# A nanobody against the strands of an integrase-like protein

A phenylalanine presented its ring from one strand of an integrase-like protein from Rhizobiaceae, in a site that mixed aliphatic, aromatic and basic side chains. A series of nanobody mutants was ranked against this target. Both the structures and the shifts in binding came from computation, and neither was checked by experiment.

Target sequence: MYRKEMRVREYPWNESDKSAKCRVRRAGASYYLYVSDLPDIRSAAWFLRKGKRVIASGITSEMPTALAQVEHAFENWTSNAWRVHG

Starting nanobody: EVQLVESGGGLVQPGGSLTLSCAASGFTVSGALDAWYRQAPGKKRELVAGIFVGGATQYMDSVKGRFTISRDNAKNSVYLQMNSLRAEDTAVYYCATIIVKVVGDDDYKAVFLWGQGTLVTVSS

Here is the predicted structure of the unmutated complex.
């Protein structure tokens, strides 16, 4: 179980042995944040999905950093999407 | 079948350059997370560089400014340009791809694919 005092209080993370996931609705759309721990290679991968489409991804050295990165990607995506209208 | 094949390794002098290639078959690299890892003798594999959905890149600190990861979607390939090579860069380099399969609204499966590795030796 990962320690998440500062990063997870805004997001409803559901954590399991090697992963964490949550669903966030914003502006009528569902977004899915997913992180997978890869301890054998000292990495963690993350993915941000809007509906069925993966819109951003990344990899980093550890799980807490991956959680922060996918949260940041979500906030950047949704903020930029609102500012860029047709 | 899905496959990753690395090439381009070899023996090079300190300060030299090499280009590693990773050819993918059975899937498309443009929609995946692609990375280069390396493993030196007696050490665990470590992330060297990654290229992500949307084209963003990331590098370990010791290779920043010397290595460049890129992706050629037309050739379904990922590359690692290695410049200013040092003895500590000696390792087997592995191409890796991480594909997220959505199996339900909240259910995911990550598929990890590895190549066979290509040896880079930096030595006088």

Residues are numbered sequentially along each chain, not by an antibody scheme.

## The loops around target Phe47

The binder with p.Leu33Ile and p.Tyr108Ser was predicted to outbind the starting design. In CDR1, Ile33 still met target Phe47 and Gly58 but exchanged Ile59 for Ala45 and Ser57. In CDR3, Ser108 kept target Tyr34 while giving up Tyr32 and Arg49, and the loop gained backbone hydrogen bonds to both tyrosines, although bonds to target Lys21 and Ile59 disappeared. Neither change could be credited alone, and both were carried forward.

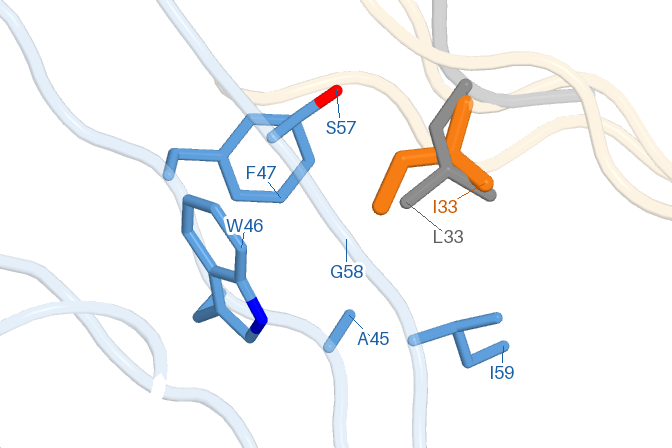
The p.Leu33Ile change beside target Ala45, Phe47 and Ser57 to Ile59, with the old side chain gray, the new one orange and target residues blue. The close-ups each come from a single predicted structure, whose polar contacts are dashed; only those that persist from model to model count as bonds in the text.

The mutant bearing p.Phe52Ser and p.Phe112Tyr performed like the best design so far in prediction and was set aside. In CDR2, serine merely grazed target Ser57, where the ring had covered Ser57 to Ile59. In CDR3, Tyr112 added target Leu38 and a hydrogen bond to Asp40, so gains may have offset losses.

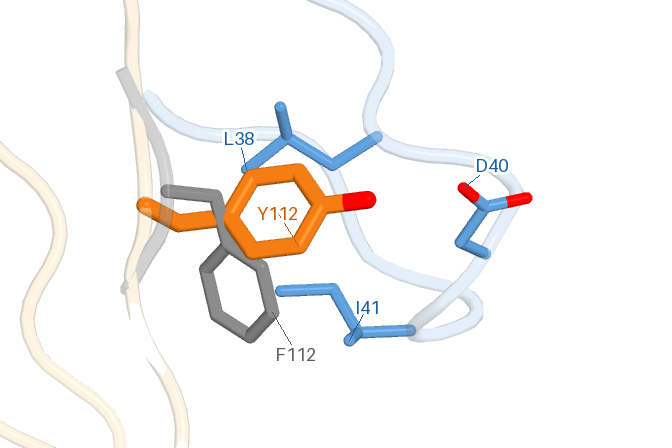
The p.Phe112Tyr change near target Leu38, Asp40 and Ile41.

Introducing p.Val102Ile left predicted binding steady. The longer CDR3 side chain reached target Lys52 as well as Arg49, but touching another flexible residue apparently added little, and valine stayed.

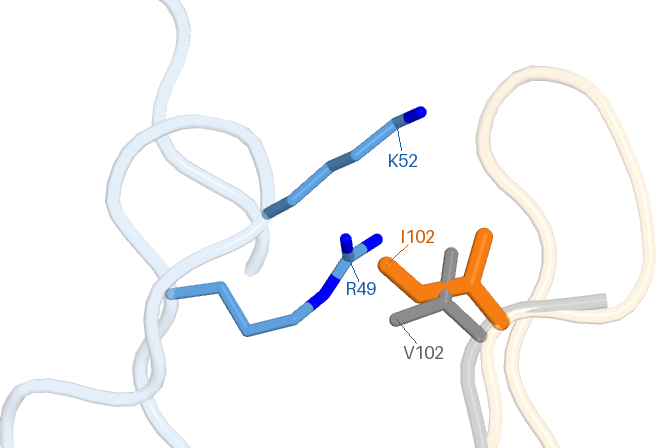
The p.Val102Ile change with target Arg49 and Lys52.

Following p.Val53Met and p.Ile99Leu, the modelled complex was less stable, and the pair was dropped. Met53 in CDR2 still lay along target Val54 to Ala56 but lost valine's contact and backbone hydrogen bond with Ser57. Binder residue 99 only brushed target Phe47 in either form. The lost bond was a plausible cause, though the changes were not separated.

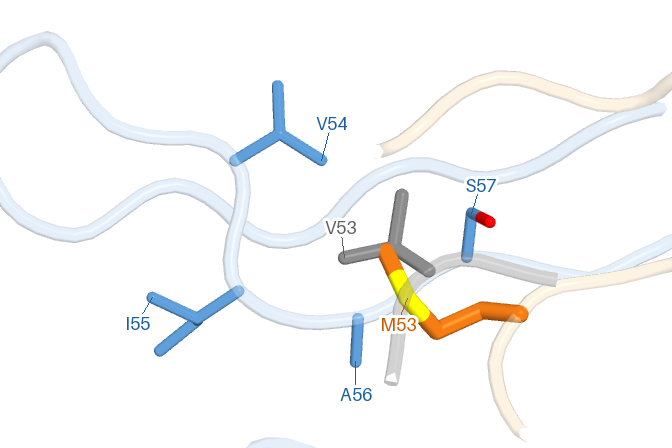
The p.Val53Met change along target Val54 to Ser57.

## CDR3, from target Lys21 to Ile41

The binder with p.Asp107Glu matched the best design so far in computed affinity. Either acid formed a salt bridge with target Lys21, suggesting that the pairing tolerated extra length. Aspartate was retained.

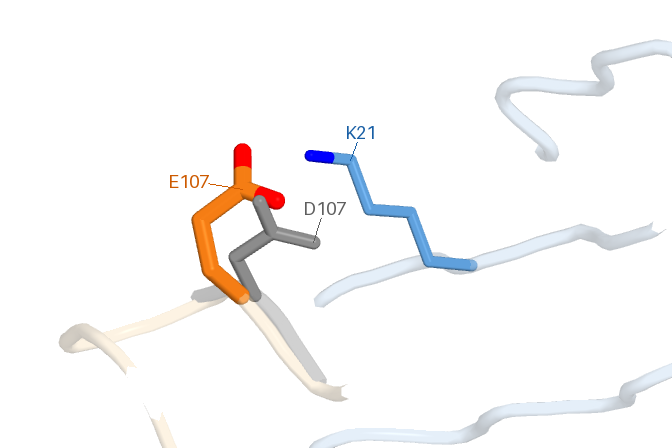
The p.Asp107Glu change opposite target Lys21.

The mutant bearing p.Val100Leu was predicted to outperform the best design so far and replaced it. Leucine preserved valine's contacts with target Tyr34 and Phe47 and extended to Arg49, which also gained a hydrogen bond with binder Ser108. The added carbon probably filled space beside the aromatic rings.

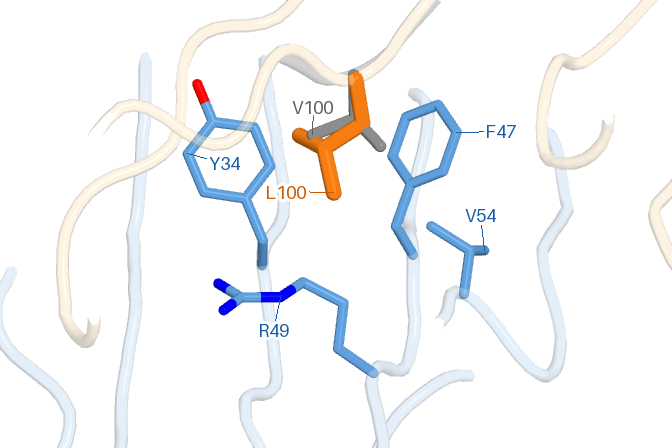
The p.Val100Leu change among target Tyr34, Phe47, Arg49 and Val54.

Introducing p.Phe112Leu gave tighter predicted binding, and the change was kept. Both side chains rested on target Ile41, while binder Tyr37 lost its hydrogen bond to target Ser43. A smaller aliphatic group may have fitted more comfortably, but the contacts did not explain the gain.

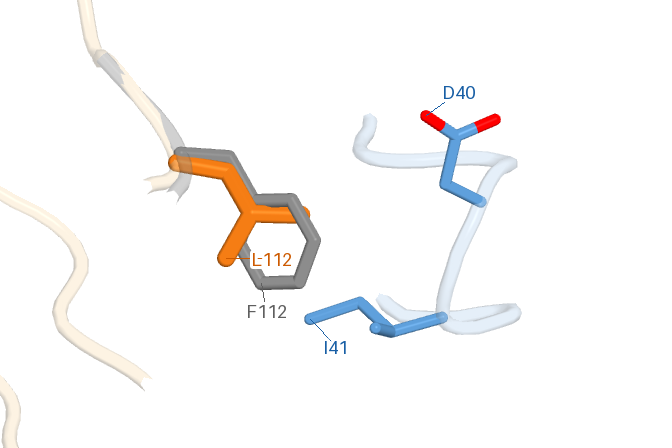
The p.Phe112Leu change beside target Asp40 and Ile41.

## The hydrophobic face of the strands

Following p.Ile98Met and p.Val102Ile, the modelled complex was about equally stable, and neither was adopted. Met98 in CDR3 held target Leu38 and Ala45 but traded Phe47 for Ile59, seemingly an even exchange of nonpolar surface. Binder Ile102 again reached target Lys52.

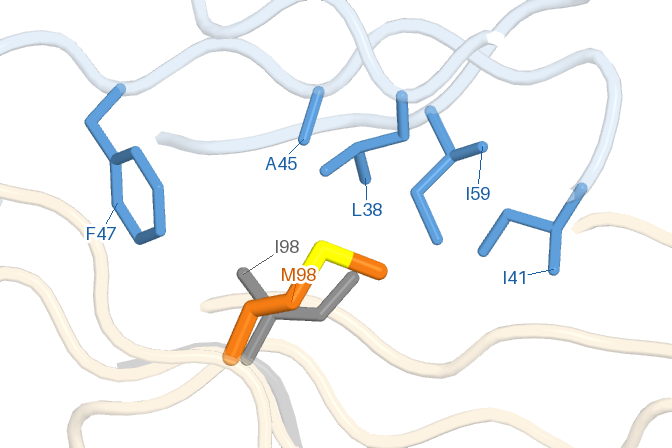
The p.Ile98Met change among target Leu38, Ala45, Phe47 and Ile59.

The binder with p.Val53Asn and p.Ile98Arg was predicted to fall far below the best design so far and was discarded. Val53 had lined target Val54 to Ser57, and Ile98 had covered target Leu38, Ala45 and Phe47. The mutant could not be placed reliably, so its contacts were unknown. Burying an amide and a charge against largely nonpolar surfaces would probably be costly, but either change might have dominated.

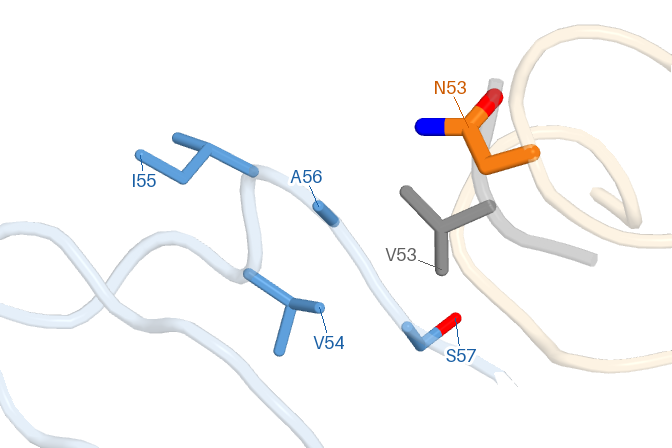
The p.Val53Asn change with target Val54 to Ser57.

## CDR3 at the target's tyrosines

The mutant bearing p.Asp105Val and p.Asp106Leu was computed to perform like the best design so far. Binder residue 105 remained at the fringe of target Tyr32 and Arg49, while Leu106 kept target Tyr32 and added Arg23. Replacing charge with hydrocarbon seemed to offer little at this edge, and both aspartates stayed.

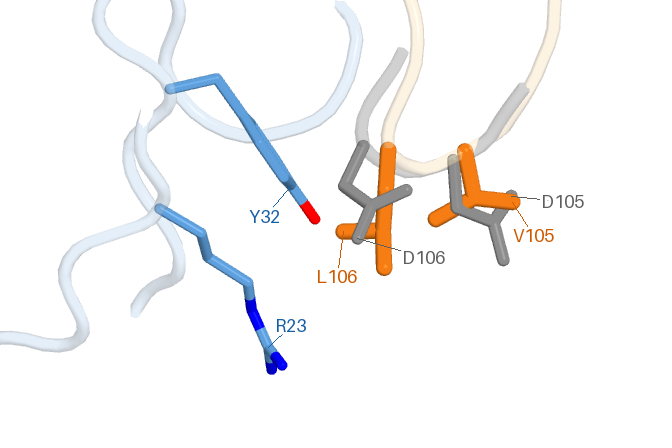
The p.Asp105Val and p.Asp106Leu changes near target Arg23 and Tyr32.

When p.Leu100Gln and p.Ser108Gly were introduced, predicted binding held steady. Gln100 retained only target Phe47, and Gly108 lost serine's hydrogen bond to target Arg49. Binder Asp107 meanwhile left target Lys21 for a salt bridge with Arg49 and a hydrogen bond with Tyr34. This rearrangement may have compensated, but the pair was not carried forward.

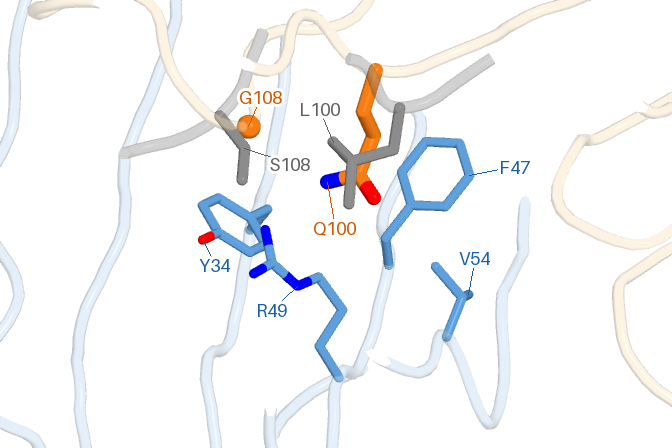
The p.Leu100Gln and p.Ser108Gly changes around target Tyr34, Phe47 and Arg49.

## CDR1 and the rim of the interface

Following p.Ala32Ile and p.Ile33Phe, the modelled complex was far less stable, and both were rejected. Ile32, replacing an alanine that had scarcely met the target, took over Ile33's place on target Phe47, Ser57 and Gly58, while Phe33 lay against target Ile41 and Ile59. The binder shifted, and CDR2 lost contacts with target Val54, Ile55 and Gly58. The combined bulk probably exceeded the available room.

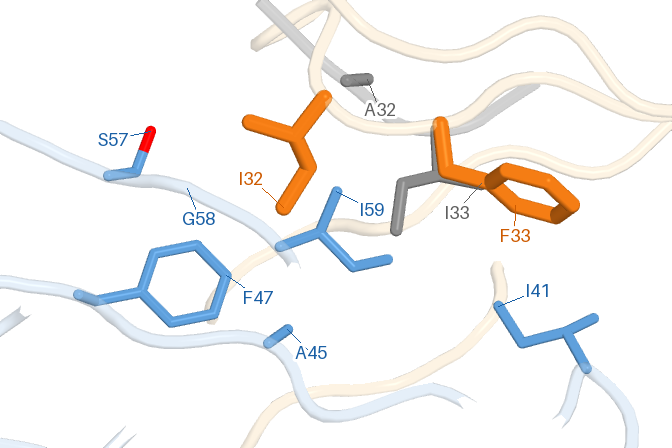
The p.Ala32Ile and p.Ile33Phe changes near target Ile41, Phe47 and Ser57 to Ile59, with the old binder superposed on the new pose.

The binder with p.Asp105Ser and p.Ser108Thr was expected to match the best design so far and was not retained. Residue 105, already marginal, had no lasting contact as serine. Thr108 exchanged target Tyr34 and Arg49 for a backbone hydrogen bond to Lys21, again suggesting that this stretch had alternative partners.

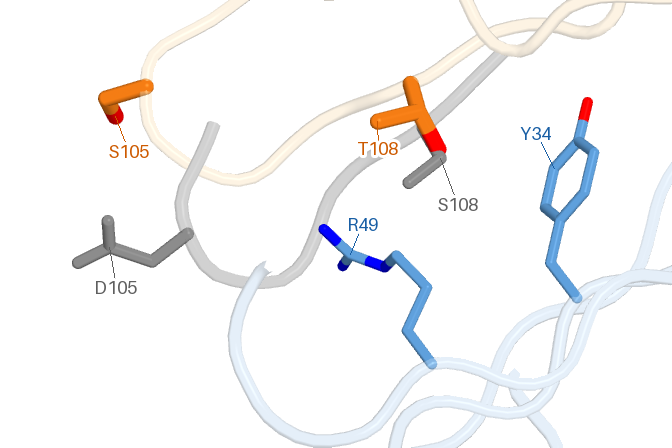
The p.Asp105Ser and p.Ser108Thr changes with target Tyr34 and Arg49.

The mutant bearing p.Gly31Glu performed like the best design so far in prediction. Glycine had only skimmed target Val54, and glutamate found no stable partner, presumably leaving its charge in water. Glycine remained.

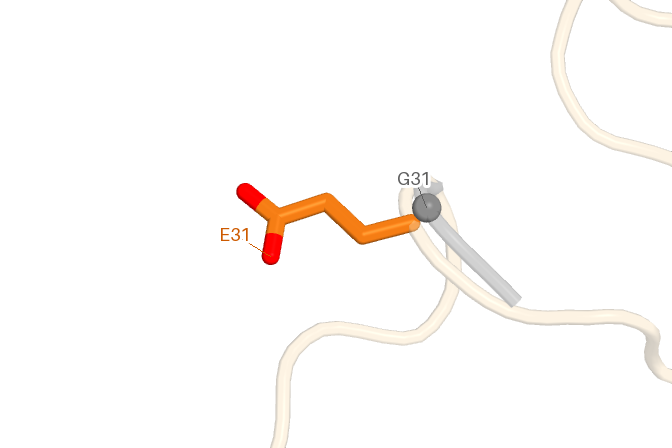
The p.Gly31Glu change, with no target residue close enough to be drawn.

Introducing p.Ile33Val and p.Asp105Gly left computed binding about level, and neither was kept. Val33 held target Phe47 and Gly58 while swapping Ser57 for Ile59, so a smaller branched residue appeared acceptable. Gly105 made a backbone hydrogen bond to target Arg49, which aspartate had hardly reached, and binder Asp106 gained a salt bridge with target Lys21.

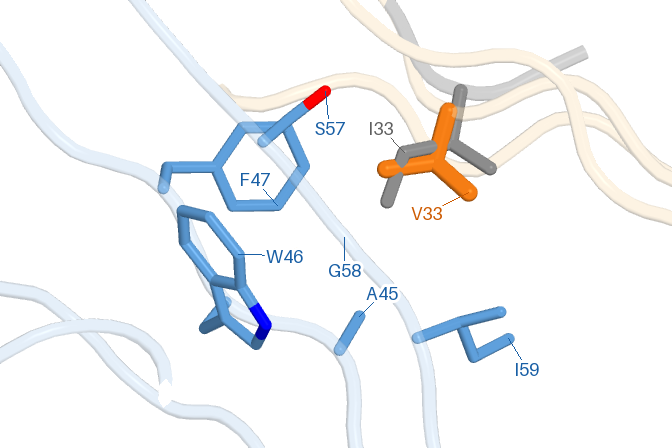
The p.Ile33Val change beside target Phe47 and Ser57 to Ile59.

Following p.Asp34Met and p.Val102Ile, the modelled complex was more stable, and both were carried forward. Ile102 again added target Lys52 to Arg49, whereas binder residue 34 made no persistent target contact in either form. Because p.Val102Ile alone had been neutral in an earlier design, an indirect effect of Met34 on CDR1 was plausible. That change was never tested alone, however, and the contacts left the gain unexplained.

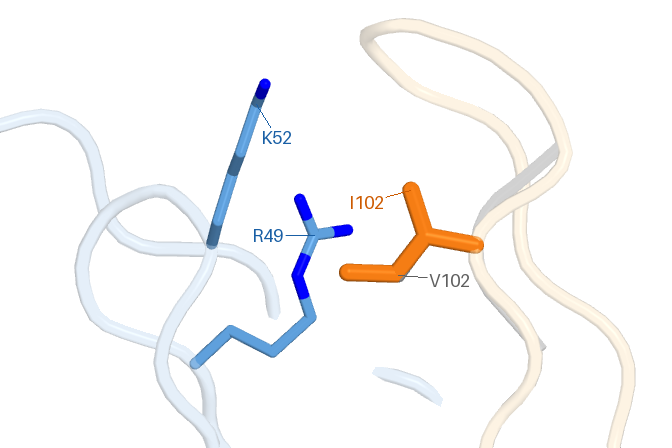
The p.Val102Ile change against target Arg49 and Lys52.

## CDR2 over target Gly58

The binder with p.Phe52Leu was predicted to underperform the best design so far by a wide margin, so phenylalanine stayed. Its ring had spanned target Ser57, Gly58 and Ile59, whereas leucine reached only Gly58. Binder Val53 also lost target Ile55, and binder Ser108 lost a backbone hydrogen bond to target Tyr34. Glycine leaves a strand's backbone exposed, and a flat ring probably covered it better. The earlier serine mutant had escaped a penalty, but it also carried Tyr112 and gained other contacts.

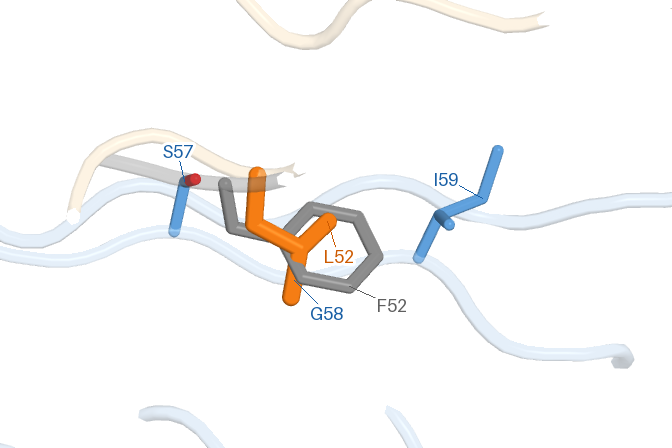
The p.Phe52Leu change over target Ser57, Gly58 and Ile59.

## The interface as a whole

The best design overall combined p.Leu33Ile, p.Asp34Met, p.Val100Leu, p.Val102Ile, p.Tyr108Ser and p.Phe112Leu. Its predicted binding was far better than that of the start, and its interface was modelled with confidence.

Its sequence was: EVQLVESGGGLVQPGGSLTLSCAASGFTVSGAIMAWYRQAPGKKRELVAGIFVGGATQYMDSVKGRFTISRDNAKNSVYLQMNSLRAEDTAVYYCATIILKIVGDDDSKAVLLWGQGTLVTVSS

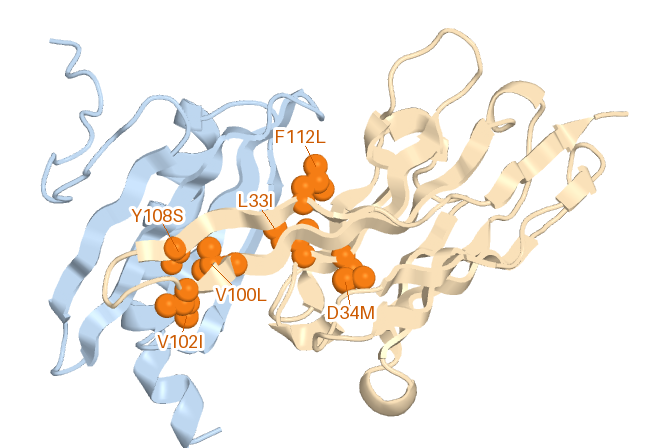
The whole final complex, with the target pale blue, the binder pale orange and side chains that differ from the start as orange spheres.

The predictions favored closely fitted nonpolar side chains around target Phe47: a compact branched residue at binder position 33, isoleucine or methionine at 98, and leucine over valine at 100, although glutamine was tolerated there alongside Gly108. Along target Val54 to Ile59, they favored binder Phe52 and Val53, the latter with its backbone hydrogen bond to target Ser57. Against target Ile41, leucine was preferred to phenylalanine at binder position 112. Binder Met34 and Ser108 were supported only as members of pairs, while positions 31 and 105 to 108 accepted some variety.

The changes to avoid, by the same predictions, were leucine at binder position 52 and three combinations: added bulk at 32 and 33, methionine at 53 with leucine at 99, and a polar residue at 53 with a charged one at 98.